# Nanobody designs against a multi-ubiquitin domain-containing protein

The target is a multi-ubiquitin domain-containing protein.

Target sequence: MTEKHEHEHEHEHEHEHEHGKKLNHFFVDAKKYETAQTALTGAEIKAIAGVAANYQLFLEEEGDNPDKAIGDGEAVNLAERVKHFFAVPPATFGA

Starting nanobody, numbered sequentially along the chain: DVQLVESGGGLVQPGGSLRLSCAASGYTSSITAMGWFRQAPGKEREFIGRILWLDDTTFYAVSEKGRFTISRDNSKNTLYLQMNSLRPEDTAVYYCAAAVVVKRGKLSDYWGQGTLVTVSS

Backbone model:
Amino acid sequence: MTEKHEHEHEHEHEHEHEHGKKLNHFFVDAKKYETAQTALTGAEIKAIAGVAANYQLFLEEEGDNPDKAIGDGEAVNLAERVKHFFAVPPATFGA
Amino acid sequence: DVQLVESGGGLVQPGGSLRLSCAASGYTSSITAMGWFRQAPGKEREFIGRILWLDDTTFYAVSEKGRFTISRDNSKNTLYLQMNSLRPEDTAVYYCAAAVVVKRGKLSDYWGQGTLVTVSS
Repeated sequence: MTEKHEHEHEHEHEHEHEHGKKLNHFFVDAKKYETAQTALTGAEIKAIAGVAANYQLFLEEEGDNPDKAIGDGEAVNLAERVKHFFAVPPATFGA
Repeated sequence: DVQLVESGGGLVQPGGSLRLSCAASGYTSSITAMGWFRQAPGKEREFIGRILWLDDTTFYAVSEKGRFTISRDNSKNTLYLQMNSLRPEDTAVYYCAAAVVVKRGKLSDYWGQGTLVTVSS
């Protein structure tokens, strides 16, 4: 359990320490999650976030581009930048 | 933006069948569900059913039980409505709708212009 970010710290960004693995983080519905993996599938991201399997996961794209649907088997790289996901329940169409 | 174009409407005799199509174009990778609605003259728009884009799970309004089938063609981003055992009370303008995630998980509904189905002798 290394909380080195208040050390702001040992330099560099982010905890580029030799002591431990670099953790990647991502957001689902504005809540932070961490993983040692460089990539996770949509199903794995939902499982980590405690999201029901029938929700559709979306990735916020850069700029004004619409959110991108992420399939359950689709791998997403988490090491290149911090990514923000949204889990969207099945549509009801106002029924 | 997503654009929806319905086709396949027309005149059909009672007891007949008809298949409607809805072609989706634009940012179709952001669609989470598509559905069918209808509106008869002087009535409120009525939900028929929808299909979830992730796993093709369907749901139908109770009144349409067993007569209508929703399906899609993944390669063409096309939604279908198969209507069997048609009755005069099925006469309506039929609309396709898509639920689209626009940004940050926010849903917006997009609608086609509709296609007229007339069931008459």

Every structure and effect described here comes from computational prediction, and none has been measured.

## CDR1 and CDR3

Q: The starting nanobody is the first incumbent, the best design so far. Its Gly35 grazes target Phe93, and its Val102 grazes target Pro66 and Asp67. After Gly35 to Leu and Val102 to Lys, is predicted binding up, down or flat?

A: Down, so the incumbent stays. The binder can no longer be placed reliably on the target, which leaves no contacts to explain the drop, and neither edit can be blamed alone.

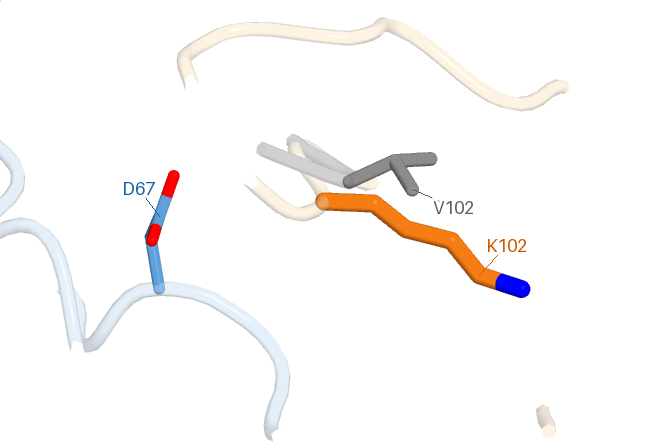
Val102 to Lys near target Asp67, with the old side chain gray, the new one orange and the target's residues blue. Here and below, any dashes link polar atoms that lie close in one sampled model; the description keeps to bonds found in a majority of the models.

Q: Binder Arg104 forms a salt bridge with target Glu60, rests against Glu60 and Phe86, and hydrogen-bonds through its backbone to Asp67. If Arg104 to Gly is made, does predicted binding suffer?

A: Yes, it suffers, and no trustworthy arrangement of the complex emerges. Glycine has neither the charge to pair with target Glu60 nor a side chain to cover Phe86, which probably accounts for the loss.

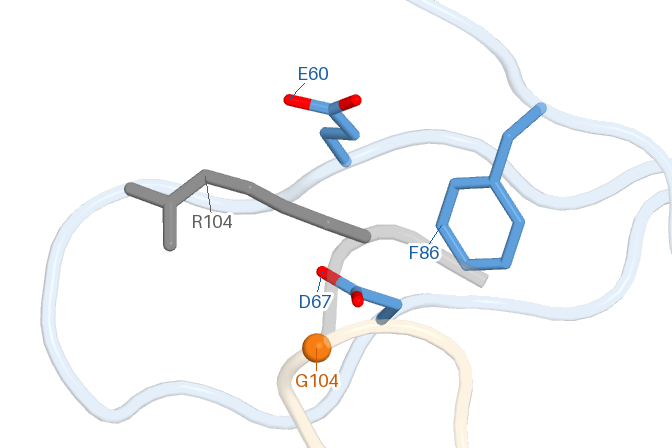
Arg104 to Gly, with target Glu60, Asp67 and Phe86.

## CDR2 beside target Gln56 and Pro90

Q: Binder Leu54 lies against target Gln56. Does Leu54 to Tyr strengthen or weaken the modelled complex?

A: It does neither, and leucine stays. The tyrosine hydrogen-bonds to target Lys46, Asp72 and the Ala53 backbone, and touches Asn54, Gln56 and Asp72. Binder Phe47 also meets target Phe93 and Gly94. The contacts do not explain why these additions bring no gain.

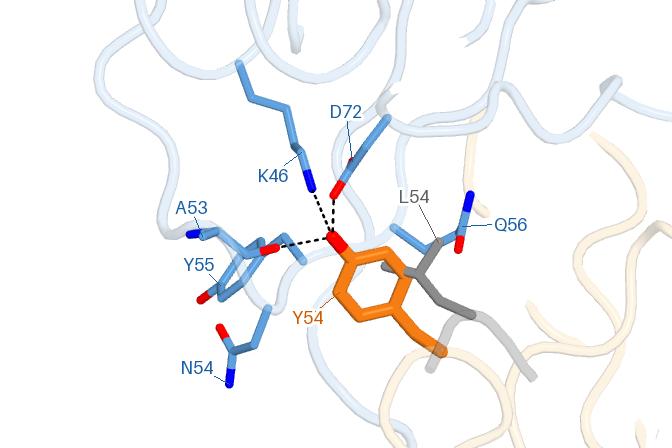
Leu54 to Tyr among target Lys46, Ala53, Asn54, Gln56 and Asp72.

Q: Binder Leu52 rests on target Pro90. If we swap in Leu52 to Ile, is the binder expected to hold on any differently?

A: Not really, so the incumbent stands. Isoleucine still rests on target Pro90, and binder Phe47 again reaches target Phe93 and Gly94. These equally sized hydrophobic side chains appear to do the same job.

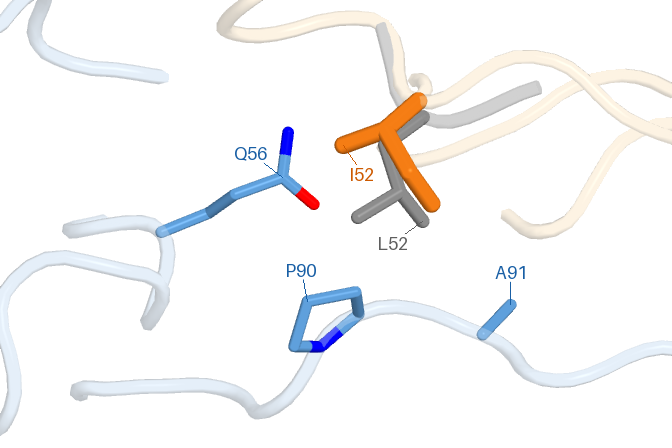
Leu52 to Ile, with target Gln56, Pro90 and Ala91.

Q: The same leucine on target Pro90 now receives a polar replacement, Leu52 to Gln. Is predicted binding up, down or flat?

A: Up by a large margin, and this design becomes the incumbent. Gln52 keeps the Pro90 contact and hydrogen-bonds to the target's Ala91 backbone. Binder framework residues Phe37 and Phe47 reach target Gly94 and binder Arg50 meets target Thr92, while binder Ala97 leaves target Phe93. The likely advantage is the amide, which can satisfy a backbone group as neither leucine nor isoleucine can.

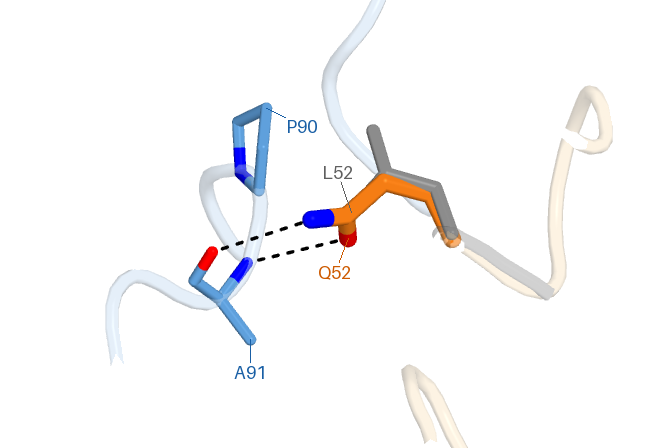
Leu52 to Gln beside target Pro90 and Ala91.

## CDR3 on the target's acidic loop

Q: With Gln52 in place, binder Arg104 still pairs with target Glu60 and contacts Phe86 and Asp67. If Arg104 to Gly is made here, does predicted binding suffer?

A: Yes, it suffers again. Gly104 only brushes target Asp67, and binder Gly105 loses its backbone hydrogen bond to that residue. Binder Lys103 trades its packing against target Glu60 for a salt bridge with Asp67, apparently too little to replace the arginine.

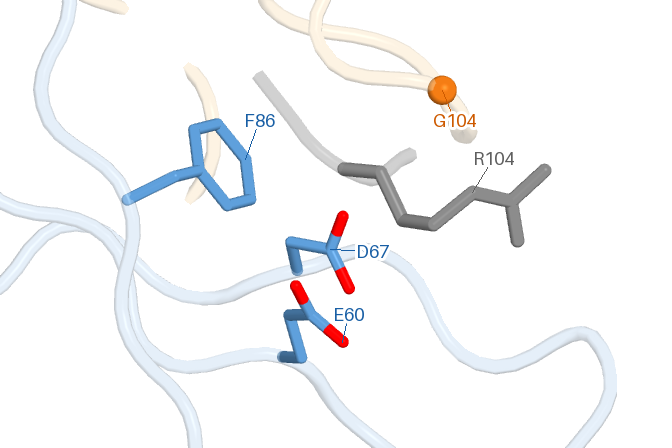
Arg104 to Gly in the Gln52 design, with target Glu60, Asp67 and Phe86.

Q: Binder Lys103 lies along target Glu60 and hydrogen-bonds to the backbones of Glu61, Gly63 and Asn65. Does Lys103 to Arg strengthen or weaken the modelled complex?

A: It does neither, so lysine stays. Arg103 only skims target Glu60, Gly63, Asp64 and Asp67, while binder Tyr27 picks up target Asn65. Positive charge near this acidic loop may matter more than the particular hydrogen bonds.

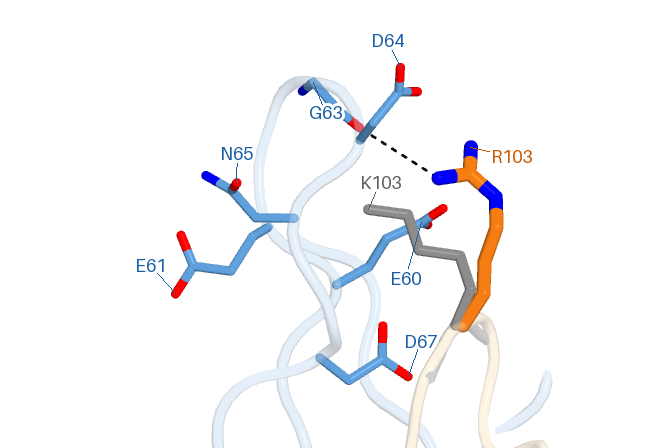
Lys103 to Arg by target Glu60, Glu61, Gly63, Asp64, Asn65 and Asp67.

## The target's tail and the loop around Asp67

Q: In CDR2, binder Arg50 runs along target Ala91, Thr92 and Phe93, hydrogen-bonding to the backbones of Ala91 and Phe93. With Arg50 to Phe, is the binder expected to hold on any differently?

A: Yes, its predicted hold is far weaker. The ring touches target Ala91 and Phe93, but the hydrogen bonds and the Thr92 contact are gone. As at position 52, the target's backbone seems to need a polar partner.

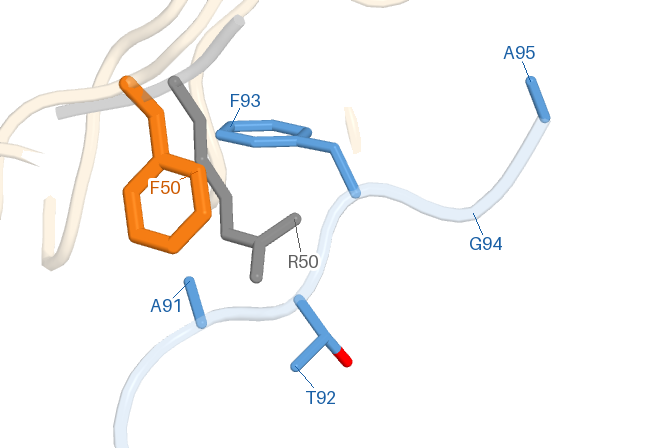
Arg50 to Phe against target Ala91 through Ala95.

Q: In CDR1, binder Ser29 shares a backbone-to-backbone hydrogen bond with target Ala69, and binder Ser30 bonds to the target's Asp67 backbone. After Ser29 to Glu and Ser30 to His, is predicted binding up, down or flat?

A: Sharply down. Glu29 loses the bond and hardly reaches target Ala69, whereas His30 keeps its bond and adds contact with target Pro66. Extra bulk, or a negative charge near an acidic loop, could be responsible, but the edits cannot be separated.

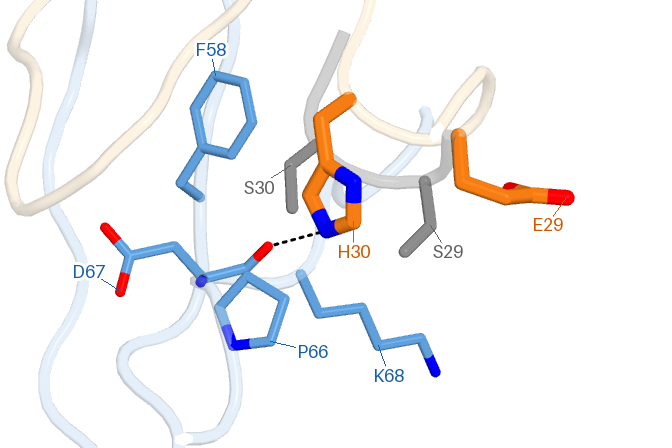
Ser29 to Glu and Ser30 to His, with target Phe58, Pro66, Asp67 and Lys68.

Q: In CDR3, binder Val102 makes only glancing contact with target Asn65, Pro66 and Asp67. If Val102 to Thr is made, does predicted binding suffer?

A: Yes, it suffers. Thr102 just grazes target Asp67, binder Val101 comes off that residue, and binder Lys103 and Arg104 lose their packing against target Glu60, although other contacts form nearby. Valine may help by positioning its neighbours.

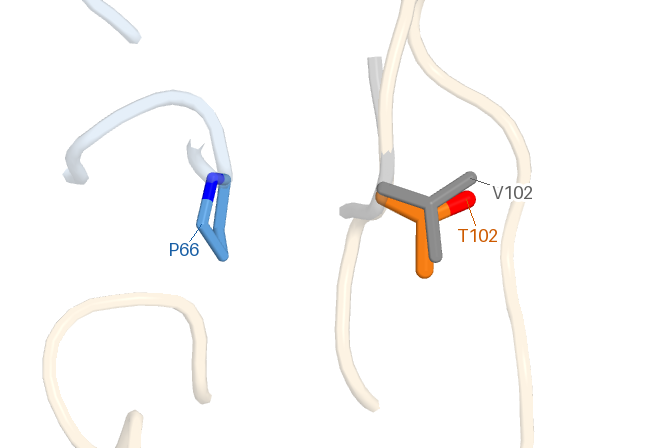
Val102 to Thr near target Pro66.

Q: Further along CDR3, binder Asp109 scarcely reaches target Phe93. Does Asp109 to Phe strengthen or weaken the modelled complex?

A: It strengthens the modelled complex, and Phe109 joins Gln52 in the incumbent. The new ring settles against target Phe93, which probably prefers an aromatic neighbour to a carboxylate. Binder Val102 also gains a backbone hydrogen bond with target Asp67, while binder Leu107 leaves target Val88.

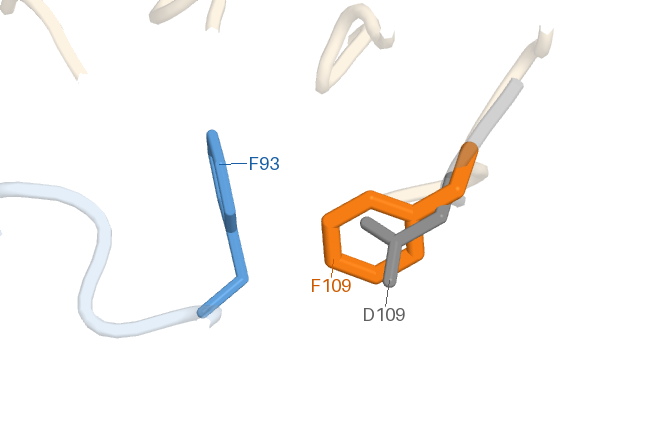
Asp109 to Phe beside target Phe93.

## Around the target strand bearing Gln56 and Phe58

Q: In CDR2, binder Trp53 lightly brushes target Gln56. If we swap in Trp53 to Ser, is the binder expected to hold on any differently?

A: Not really, and tryptophan stays. Serine brushes the same residue, and binder Tyr27 gains a hydrogen bond to target Asn65. The large ring seems to contribute little to the interface.

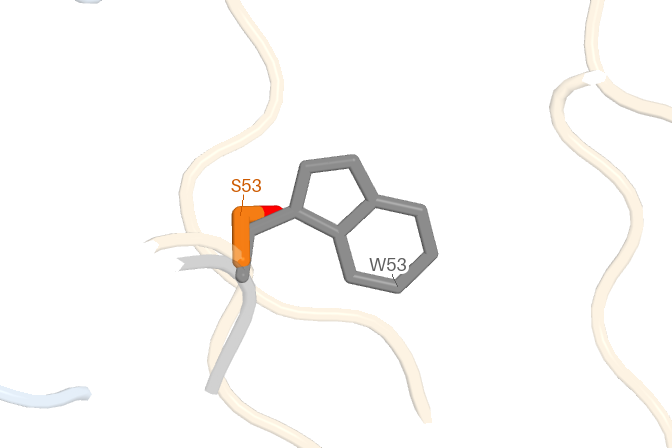
Trp53 to Ser, with no target residue near enough to draw.

Q: Binder Thr32 in CDR1 sits against target Phe58, and binder Val101 in CDR3 against target Phe58, Asp67 and Val88. After Thr32 to Ala and Val101 to Ala, is predicted binding up, down or flat?

A: Up, and both edits enter the incumbent. Both alanines still touch target Phe58. Ala101 gives up target Val88, which binder Leu107 regains, and takes over from binder Val102 the backbone hydrogen bond with target Asp67. Smaller side chains may let the loops seat more comfortably, though neither edit can be credited alone.

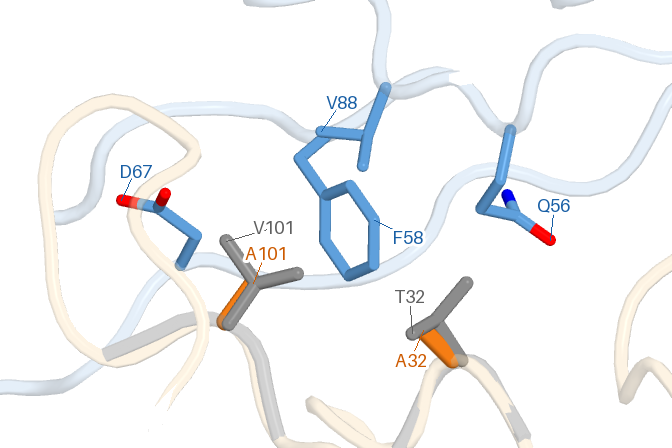
Thr32 to Ala and Val101 to Ala, with target Gln56, Phe58, Asp67 and Val88.

Q: Binder Leu54 now lies against target Asn54 and Gln56. Does Leu54 to Glu strengthen or weaken the modelled complex?

A: It greatly weakens the modelled complex. Glu54 touches target Gln56 and Gly71 and hydrogen-bonds to the Asp72 backbone, but brings its negative charge close to that aspartate's. Since the larger, neutral tyrosine is tolerated here, repulsion is a likelier cause than size.

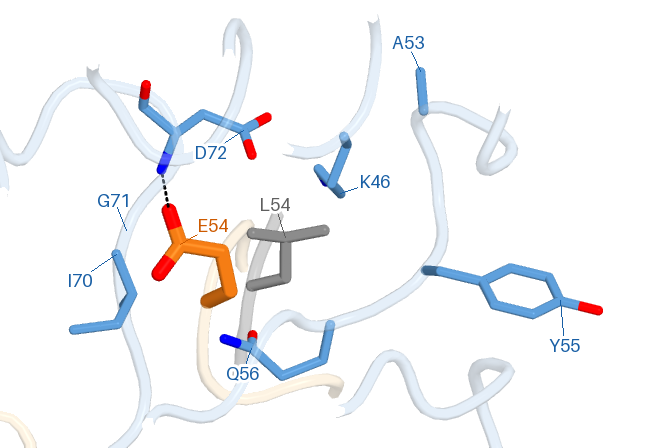
Leu54 to Glu among target Lys46, Gln56, Gly71 and Asp72.

## CDR1 and CDR2 along the target's backbone

Q: Binder Ser29 bonds to the backbone of target Ala69, and binder Arg50 to those of target Ala91 and Phe93. If Ser29 to Phe and Arg50 to Ser are made, does predicted binding suffer?

A: Yes, severely, and the binder's placement becomes too uncertain to read contacts from. The drop fits the earlier cost of replacing Arg50, but Phe29 may share the blame.

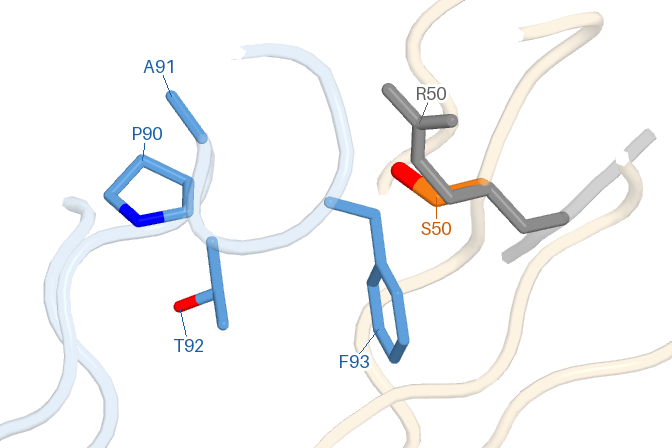
Arg50 to Ser, with target Pro90, Ala91, Thr92 and Phe93.

Q: Binder Met34 grazes target Phe93, while binder Gln52 rests on target Pro90 and bonds to the Ala91 backbone. With Met34 to Val and Gln52 to Phe, is the binder expected to hold on any differently?

A: Yes, its predicted grip is much poorer. Val34 still grazes target Phe93 and Phe52 still covers target Pro90, but the Ala91 bond disappears, as do binder Arg50's hydrogen bonds to the target backbone. Losing this polar network is a plausible cause, although the edit at 34 may contribute.

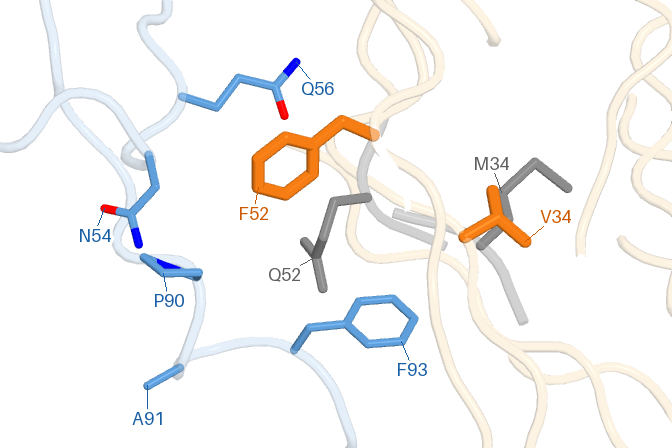
Met34 to Val and Gln52 to Phe, with target Asn54, Gln56, Pro90, Ala91 and Phe93.

Q: Binder Ser30 hydrogen-bonds to the target's Asp67 backbone. After Ser30 to Met, is predicted binding up, down or flat?

A: Far down, so the incumbent stays. No dependable model of the complex shows why, but methionine lacks serine's hydroxyl and may be too long for the site.

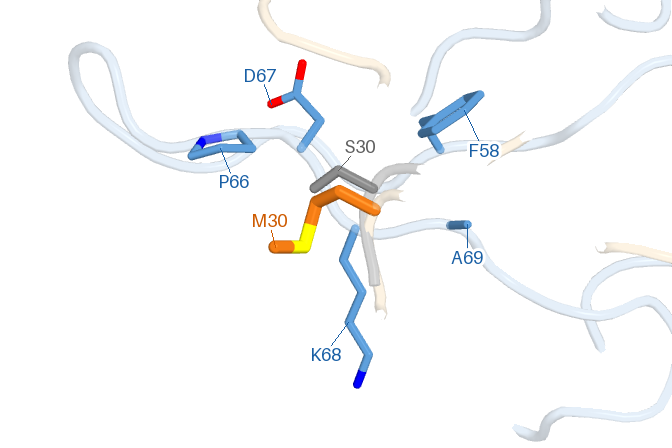
Ser30 to Met near target Phe58, Pro66, Asp67, Lys68 and Ala69.

## The whole interface

The best design carries Thr32 to Ala, Leu52 to Gln, Val101 to Ala and Asp109 to Phe. It ranks far above the start, and its interface is predicted with confidence.

Final sequence: DVQLVESGGGLVQPGGSLRLSCAASGYTSSIAAMGWFRQAPGKEREFIGRIQWLDDTTFYAVSEKGRFTISRDNSKNTLYLQMNSLRPEDTAVYYCAAAVAVKRGKLSFYWGQGTLVTVSS

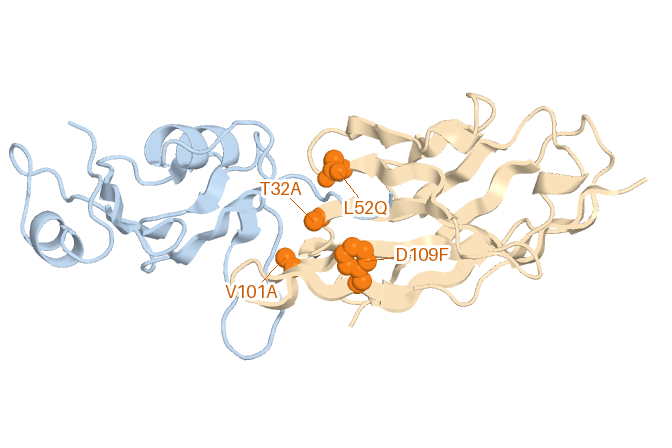
The final complex, with the target pale blue, the binder pale orange and the side chains that differ from the start as orange spheres.

Along the target's tail, from Pro90 to Gly94, the predictions favor polar partners for the backbone and a hydrophobic surround for Phe93. Binder Arg50 and Gln52 supply the hydrogen bonds, while Phe109 joins Ala33, Phe37, Phe47 and Ala99 around the ring.

At the target's acidic loop, from Glu60 to Asp67, they favor a binder with arginine at 104, lysine or arginine at 103, and valine at 102. Small residues suit the neighbouring surface: serines at binder positions 29 and 30 against the target backbone, and alanines at 32 and 101, assessed only as a pair, against target Phe58.

Binder position 53 accepts tryptophan or serine, and 54 accepts leucine or tyrosine. The predictions disfavor a negative charge near target Asp72, bulk at binder position 30, removal of the Arg104 side chain, and hydrophobic replacements for side chains that hydrogen-bond to the target's backbone.